Substitutions in a minibinder designed against a Clostridioides difficile DHH family phosphoesterase

The target is a DHH family phosphoesterase from Clostridioides difficile.

Target sequence: WEVQSKVSSIVLTQDMMNRNNISFNDVDGITTYTRDIKGIEVGILFKEKKQNEIKVSFRSKNYVDVSEIAKLFGGGGHVRAAGCTIRDSIDNAKKMVLEAVLKSI

Starting binder sequence: MSRAERLFEELFEEGRENGESPIELFLVVKESAAESVEASYRSEGYRVKEREPLKGDRVLIILEPRLDQ

The two are predicted to dock like this:
């Protein structure tokens, strides 16, 4: 059977990164791994750099141009790999980004 | 196992004491396929967090890792 829209997200607060001994700069590959989950086209990683500064990374598998999605938030990159920075709470950043991604695919 | 895979597994196993997992999947499917899709992902260790109706005959399914009990 067919899944119409296929998005994964990982949300890392400062607390989660501290609790799991995760360095902010050591998670580069996880977005690609979440994109490679069965049935997923777009993988998204939200990282809290500090309060109200959220770094968002996008990866797509086959057909979504994530650079166009990132541009909606003042970011950019490549067709399969892009990013942006959102100055808002992590919860609001997650809501806004997921809404935009789900509309695009 | 790659570093990214180990990290994903650790996040997948993390408890959800506060009611939210760091990992979520968002799937838009036809309503007629929703049950089959949910069953497939349950076999991969996910549970249905939420099912939200969308316009037409589609639904949004939100999945998160199943709590290890």
């Amino acid at each position: 059977w067919e899944v119409q829209s296929k998005v994964s997200s990982i949300v890392l607060t400062q607390d989660m990164m501290n609790r799991n001994n995760i360095s902010f700069n050591d998670v580069d590959g996880i977005t690609t791994y979440t994109r490679d989950i069965k049935g997923i086209e777009v993988g998204i990683l939200f990282k809290e750099k500090k309060q109200n500064e959220i770094k968002v990374s996008f990866r797509s598998k086959n057909y979504v141009d994530v650079s166009e999605i990132a541009k909606l938030f003042g970011g950019g990159g490549h067709v399969r790999a892009a990013g942006c920075t959102i100055r808002d709470s992590i919860d609001n950043a997650k809501k806004m980004v997921l809404e935009a991604v789900l509309k695009s695919i | 196992m790659s570093r990214a895979e180990r990290l994903f597994e650790e996040l997948f196993e993390e408890g959800r004491e506060n009611g939210e997992s760091p990992i979520e999947l968002f799937l838009v499917v036809k309503e007629s396929a929703a049950e089959s899709v949910e069953a497939s992902y349950r076999s991969e260790g996910y549970r249905v967090k939420e099912r939200e109706p969308l316009k037409g005959d589609r639904v949004l399914i939100i999945l998160e890792p199943r709590l290890d009990q």

All structures and changes in binding described here are computational predictions, and none has been measured experimentally.

Design 1 introduces P22T+L25R into the starting binder, which is the initial reference, and is predicted to bind worse. In a binder loop, Thr22 keeps the proline's backbone hydrogen bond with target Val11 and its packing against Met16. On the binder's first strand, Arg25 still lies against target Ser8, now hydrogen bonds to it and reaches Ile37, but nearby binder Ile23 loses contact with target Ile10. The cost may come from a more flexible loop or from a charge beside a nonpolar side chain.

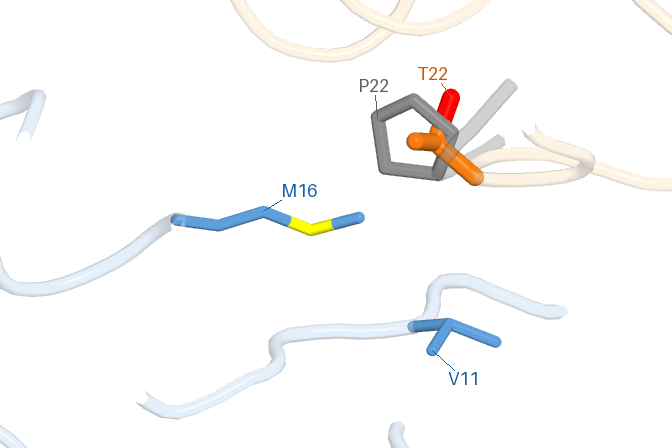
P22T beside target Val11 and Met16, with the old side chain in gray, the new one in orange and target residues in blue. Here and below, any dashes link polar atoms that lie close in one sampled model; a bond that most other predictions lack is treated as absent in the text.

Design 2, L25Q+F26Y, ranks about level with the reference and is not retained. Binder Gln25 adds a hydrogen bond to target Ser8. Next along the strand, Tyr26 preserves the backbone pairing with target Val7 and extends the ring's packing from target Leu98 to Val7 and Leu102. Both substitutions appear tolerated, although the added contacts come with small losses elsewhere.

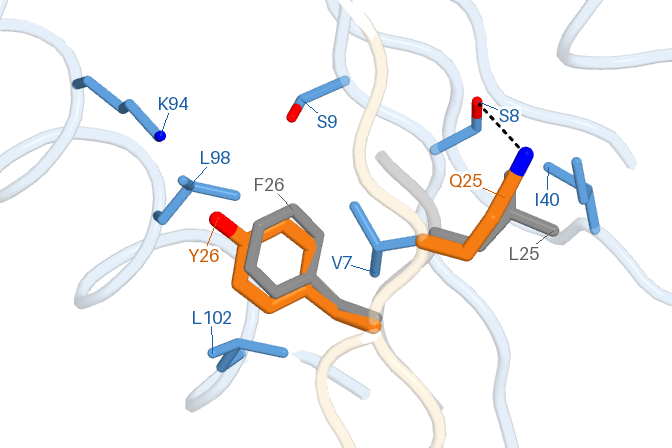
F26Y and L25Q with target Val7, Ser8, Leu98 and Leu102.

Design 3 carries A4N+E5R in the binder's first helix, and the predicted effect is neutral. Asn4 rests against target Gly29 as the alanine does, and Arg5 takes over the glutamate's contact with target Tyr33. Tolerance of a charge reversal suggests that position 5 uses mainly the aliphatic stem that the two side chains share.

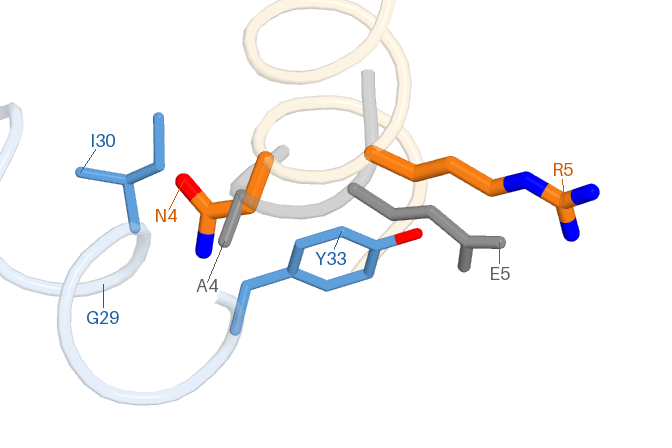
A4N and E5R near target Gly29, Ile30 and Tyr33.

Design 4, L11Y+L25E, ranks far lower than the reference. There, Leu11 of the first helix packs against target Ile10 and Leu12, and binder Leu25 lies against target Ser8. The variant cannot be placed reliably on the target, so its contacts are unknown. A large, hydroxyl-bearing ring may fit poorly in the aliphatic site at position 11, and a carboxylate at position 25 may be costly to bury.

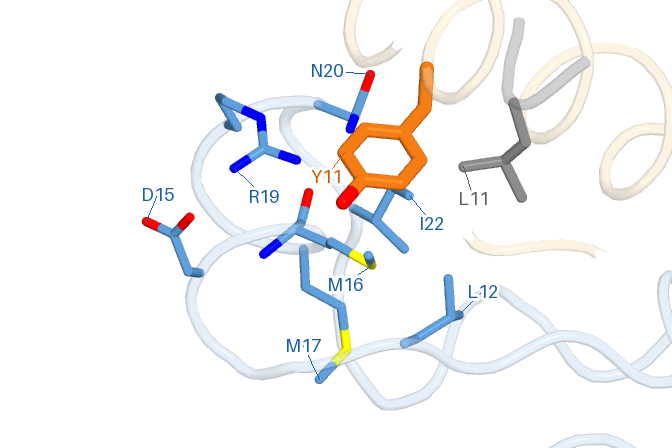
L11Y superimposed on the reference pose, among target residues including Leu12, Met16, Asn20 and Ile22.

With F8L+V37L, design 5 performs much like the reference in silico and is set aside. Phe8 in the binder's first helix spans target Ile10, Ile30, Tyr33, Thr34 and Ile37, whereas the smaller leucine reaches only Ile30 and Tyr33. In the second helix, Leu37 keeps the valine's contact with target Val3 but loses Trp1. New packing of binder Leu25 against target Ile40 and a salt bridge from binder Glu44 to target Lys38 may offset these losses.

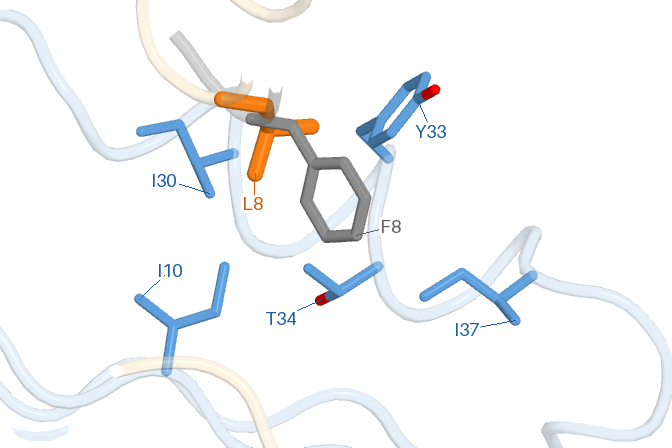
F8L facing target Ile10, Ile30, Tyr33, Thr34 and Ile37.

Design 6, E14Q+L25I, comes out even in the prediction, so the reference stands. In the first helix, Gln14 retains a hydrogen bond to target Asn20 but cannot form the glutamate's salt bridge with Arg19. Binder Ile25 touches target Ile40 as well as Ser8, while binder Tyr41 loses its hydrogen bond to the backbone of target Lys38. Either the salt bridge contributes little or the extra nonpolar packing makes up for it.

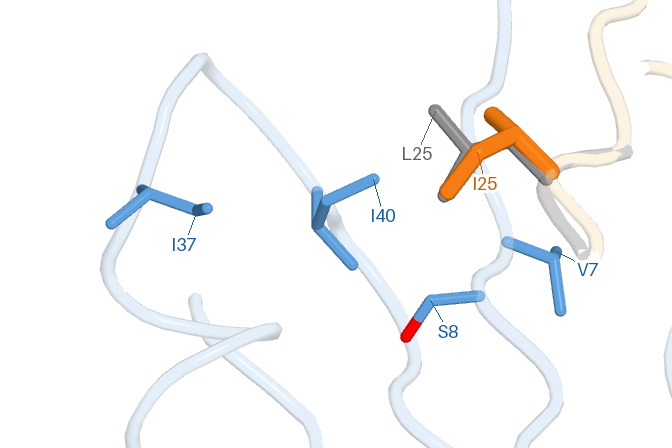
L25I with target Val7, Ser8, Ile37 and Ile40.

Design 7 combines E5M+E14D and is predicted to bind about as well as the reference, which stays in place. Binder Met5 lies against target Tyr33, again suggesting that charge matters little there. The shorter Asp14 keeps both the salt bridge with target Arg19 and the hydrogen bond to Asn20, and also packs against the latter, leaving the local chemistry nearly unchanged.

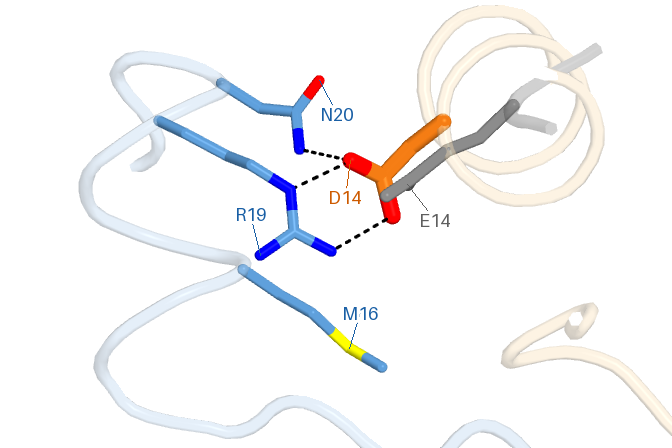
E14D next to target Met16, Arg19 and Asn20.

For design 8, E24D+L25F, the predicted effect is negative. Binder Asp24 maintains the backbone pairing with target Ser9 and the salt bridge with Lys94, and Phe25 reaches beyond target Ser8 to Ile37 and Ile40. Farther along the strand, however, binder Leu27 parts from target Val3 and binder Val28 loses its backbone hydrogen bond with target Ser5. Binder Phe8 also leaves target Ile10. The bulkier ring or the shorter acid may shift the strand, so that local gains cost contacts elsewhere.

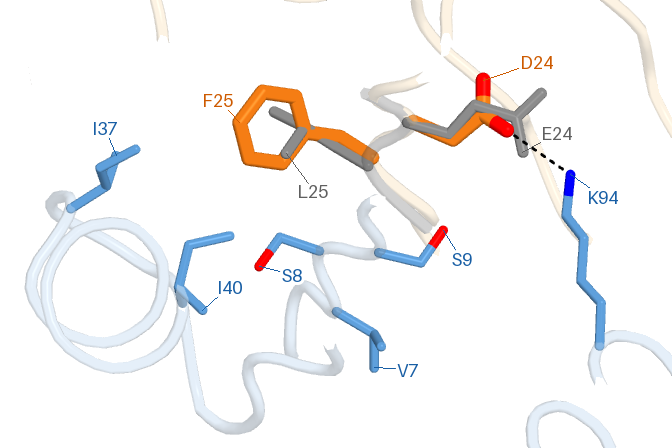
E24D and L25F with target Ser8, Ser9, Ile37, Ile40 and Lys94.

Design 9, F26A+S36I, underperforms in silico. Binder Ala26 still pairs with the backbone of target Val7 and touches Leu98, but a methyl group covers much less nonpolar surface than a ring. In the second helix, Ser36 only grazes target Trp1, and Ile36 makes no persistent contact. Reduced burial at position 26 is a plausible cause, although the isoleucine may contribute.

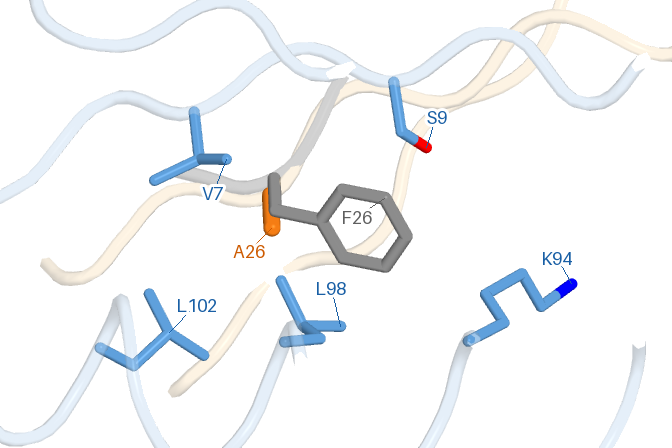
F26A near target Val7, Lys94, Leu98 and Leu102.

Design 10 carries I23V+F26P and comes out far behind in the prediction. Binder Val23 preserves the isoleucine's packing against target Ile10. Pro26 contacts target Val7, Leu98 and Leu102, but it has no amide hydrogen, and the backbone pairing with Val7 gives way to a hydrogen bond to target Ser5. Binder Val28 also loses its backbone bond with target Gln4, and binder Pro22 separates from target Met16. Disruption of the strand pairing by proline is the likeliest explanation.

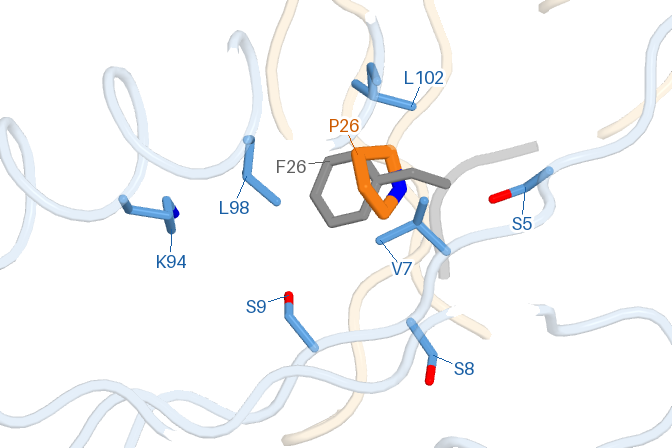
F26P with target Ser5, Val7, Leu98 and Leu102.

Design 11, E14Y+F26H, is predicted to bind better and becomes the reference. Binder Tyr14 exchanges the glutamate's polar contacts with target Arg19 and Asn20 for packing against Met16. Binder His26 keeps the backbone bond with target Val7 and touches Leu102 in addition to Leu98. Covering the methionine with an aromatic ring may be the useful change, since tyrosine at position 26 also reaches Leu102 in design 2 without a net benefit, but neither substitution is tested alone.

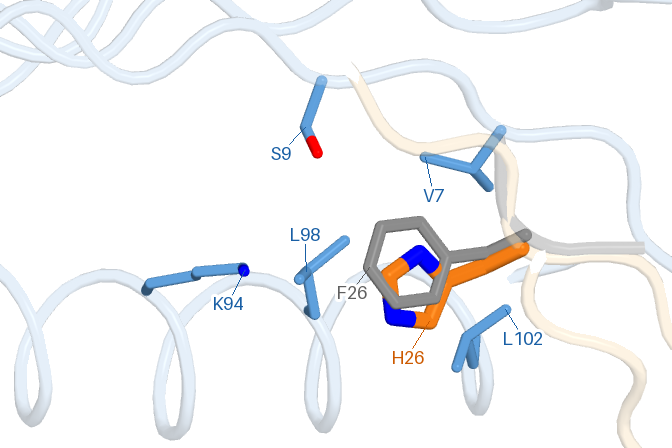
F26H beside target Val7, Ser9, Lys94, Leu98 and Leu102.

Design 12 adds L11D+Y41Q to this new reference and is predicted to bind far worse. It removes the leucine that packs against target Ile10 and Leu12, along with the second-helix tyrosine that hydrogen bonds to the backbone of target Lys38. No dependable arrangement of the complex emerges. Burying aspartate among aliphatic side chains is generally unfavorable, and together with design 4 this suggests that position 11 needs a nonpolar residue of about leucine's size, although both designs carry a second change.

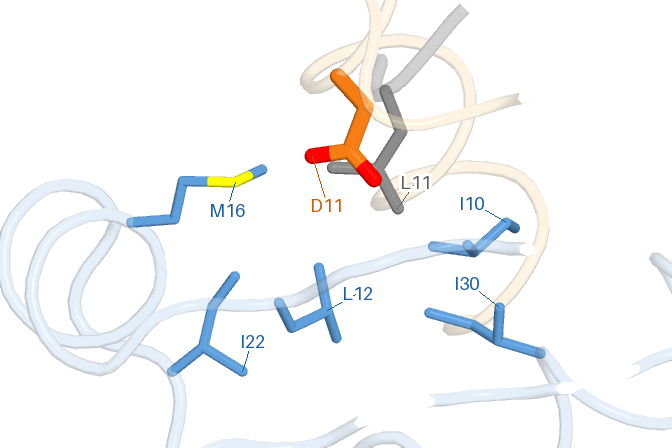
L11D in relation to target Ile10, Leu12, Met16, Ile22 and Ile30.

Design 13, L27F+A33E, outperforms the reference in silico and replaces it. On the first strand, Phe27 retains the leucine's contacts with target Val3 and Lys6 and extends to Ile40. In the second helix, Ala33 hardly reaches target Trp1, whereas Glu33 packs against it and hydrogen bonds to the backbone of target Glu2. Binder Phe8 also regains contact with target Ile30. The larger side chains plausibly fill free space around the start of the target chain, though their contributions cannot be separated.

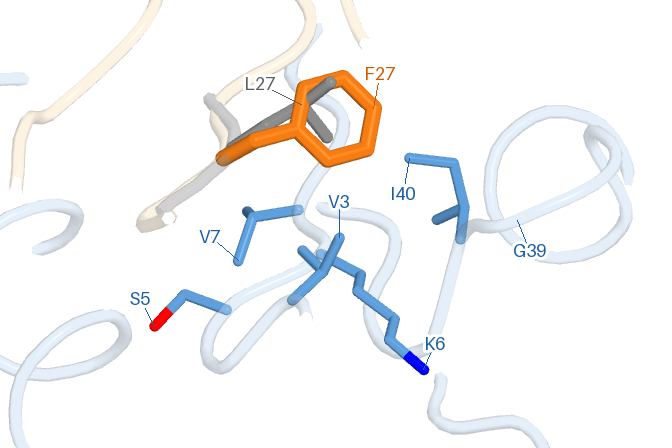
L27F with target Val3, Lys6, Gly39 and Ile40.

In design 14, E10I+L63F leaves predicted binding essentially unchanged and is not carried forward. Neither original residue has a lasting contact with the target. Ile10 in the binder's first helix now touches target Asn20, while Phe63 on its third strand remains out of contact. A nonpolar contact with a polar side chain probably offers little.

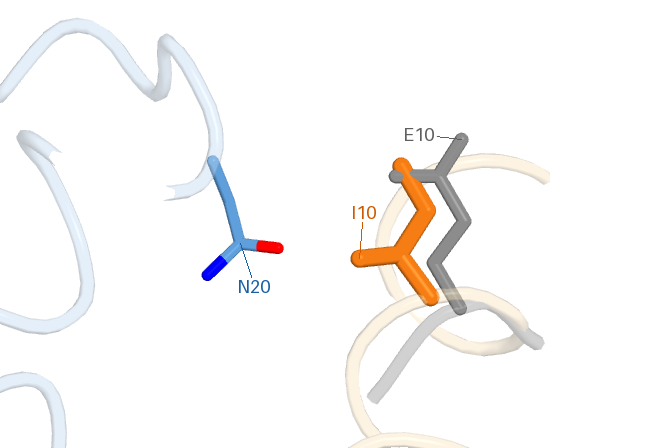
E10I beside target Asn20.

Design 15, P22A+S36R, ranks lower than the reference. Binder Ala22 keeps the backbone hydrogen bond with target Val11 but lacks the proline's packing against Met16. Binder Ser36 lies against target Trp1 in this reference, whereas Arg36 only brushes it, and binder Glu33 loses its bond to the backbone of target Glu2. Losses at either end of the paired strand could account for the result.

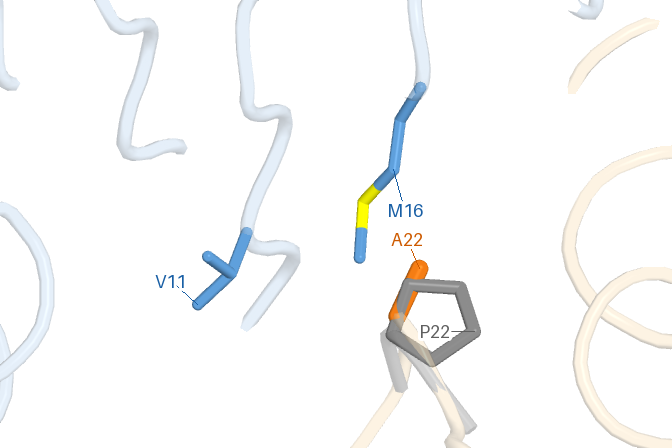
P22A near target Val11 and Met16.

Design 16, P22A+E24Q, comes out behind in the prediction. Binder Ala22 again holds the backbone of target Val11 and loses Met16. Gln24 stays paired with target Ser9, but a hydrogen bond replaces the salt bridge with target Lys94. Every design that replaces Pro22 ranks lower, including design 1, where threonine keeps the Met16 contact. The proline's rigidity may therefore matter as well as its packing, although it is never changed in isolation.

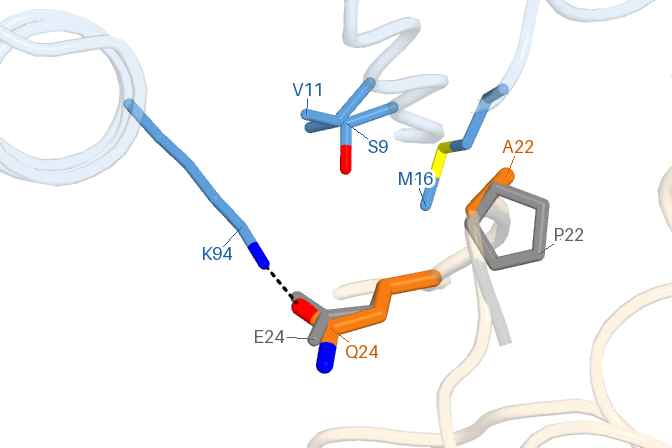
E24Q and P22A with target Ser9, Val11, Met16 and Lys94.

The best design overall is design 13, which carries E14Y+F26H+L27F+A33E. It ranks far higher than the starting binder, and its interface is predicted with confidence. In its model, binder Tyr14 also hydrogen bonds to target Arg19, and binder Lys30 forms a salt bridge with target Glu2.

Final binder sequence: MSRAERLFEELFEYGRENGESPIELHFVVKESEAESVEASYRSEGYRVKEREPLKGDRVLIILEPRLDQ

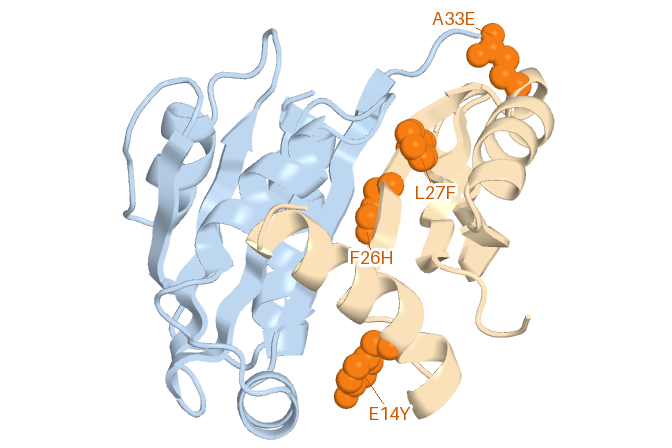
The whole final complex, with the target in pale blue, the binder in pale orange and the side chains of E14Y+F26H+L27F+A33E as orange spheres.

For this target, the predictions favor a binder whose backbone at positions 22, 24, 26 and 28 pairs with the target strand from Gln4 to Val11. Along this segment they favor proline at 22, glutamate at 24 opposite target Lys94, an aromatic ring at 26 over target Leu98, and phenylalanine at 27 reaching target Ile40. Position 25 accepts medium-sized, uncharged side chains such as leucine, isoleucine and glutamine.

Beside the strand, the predictions favor a nonpolar helix face, with binder Leu7, Phe8 and Leu11 covering the target patch around Ile10, Leu12, Ile22 and Ile30. Position 8 tolerates leucine, and positions 4 and 5 appear permissive. The best model also has tyrosine at 14 against target Met16 and glutamate at 33 against target Trp1 and Glu2. Because all substitutions come in pairs, these preferences are inferences. The predictions argue most strongly against proline at 26 and a charged or bulky polar residue at 11. They also disfavor designs that replace Pro22, Glu24 or Ser36, trim position 26 to alanine, or put a charge or a large ring at 25.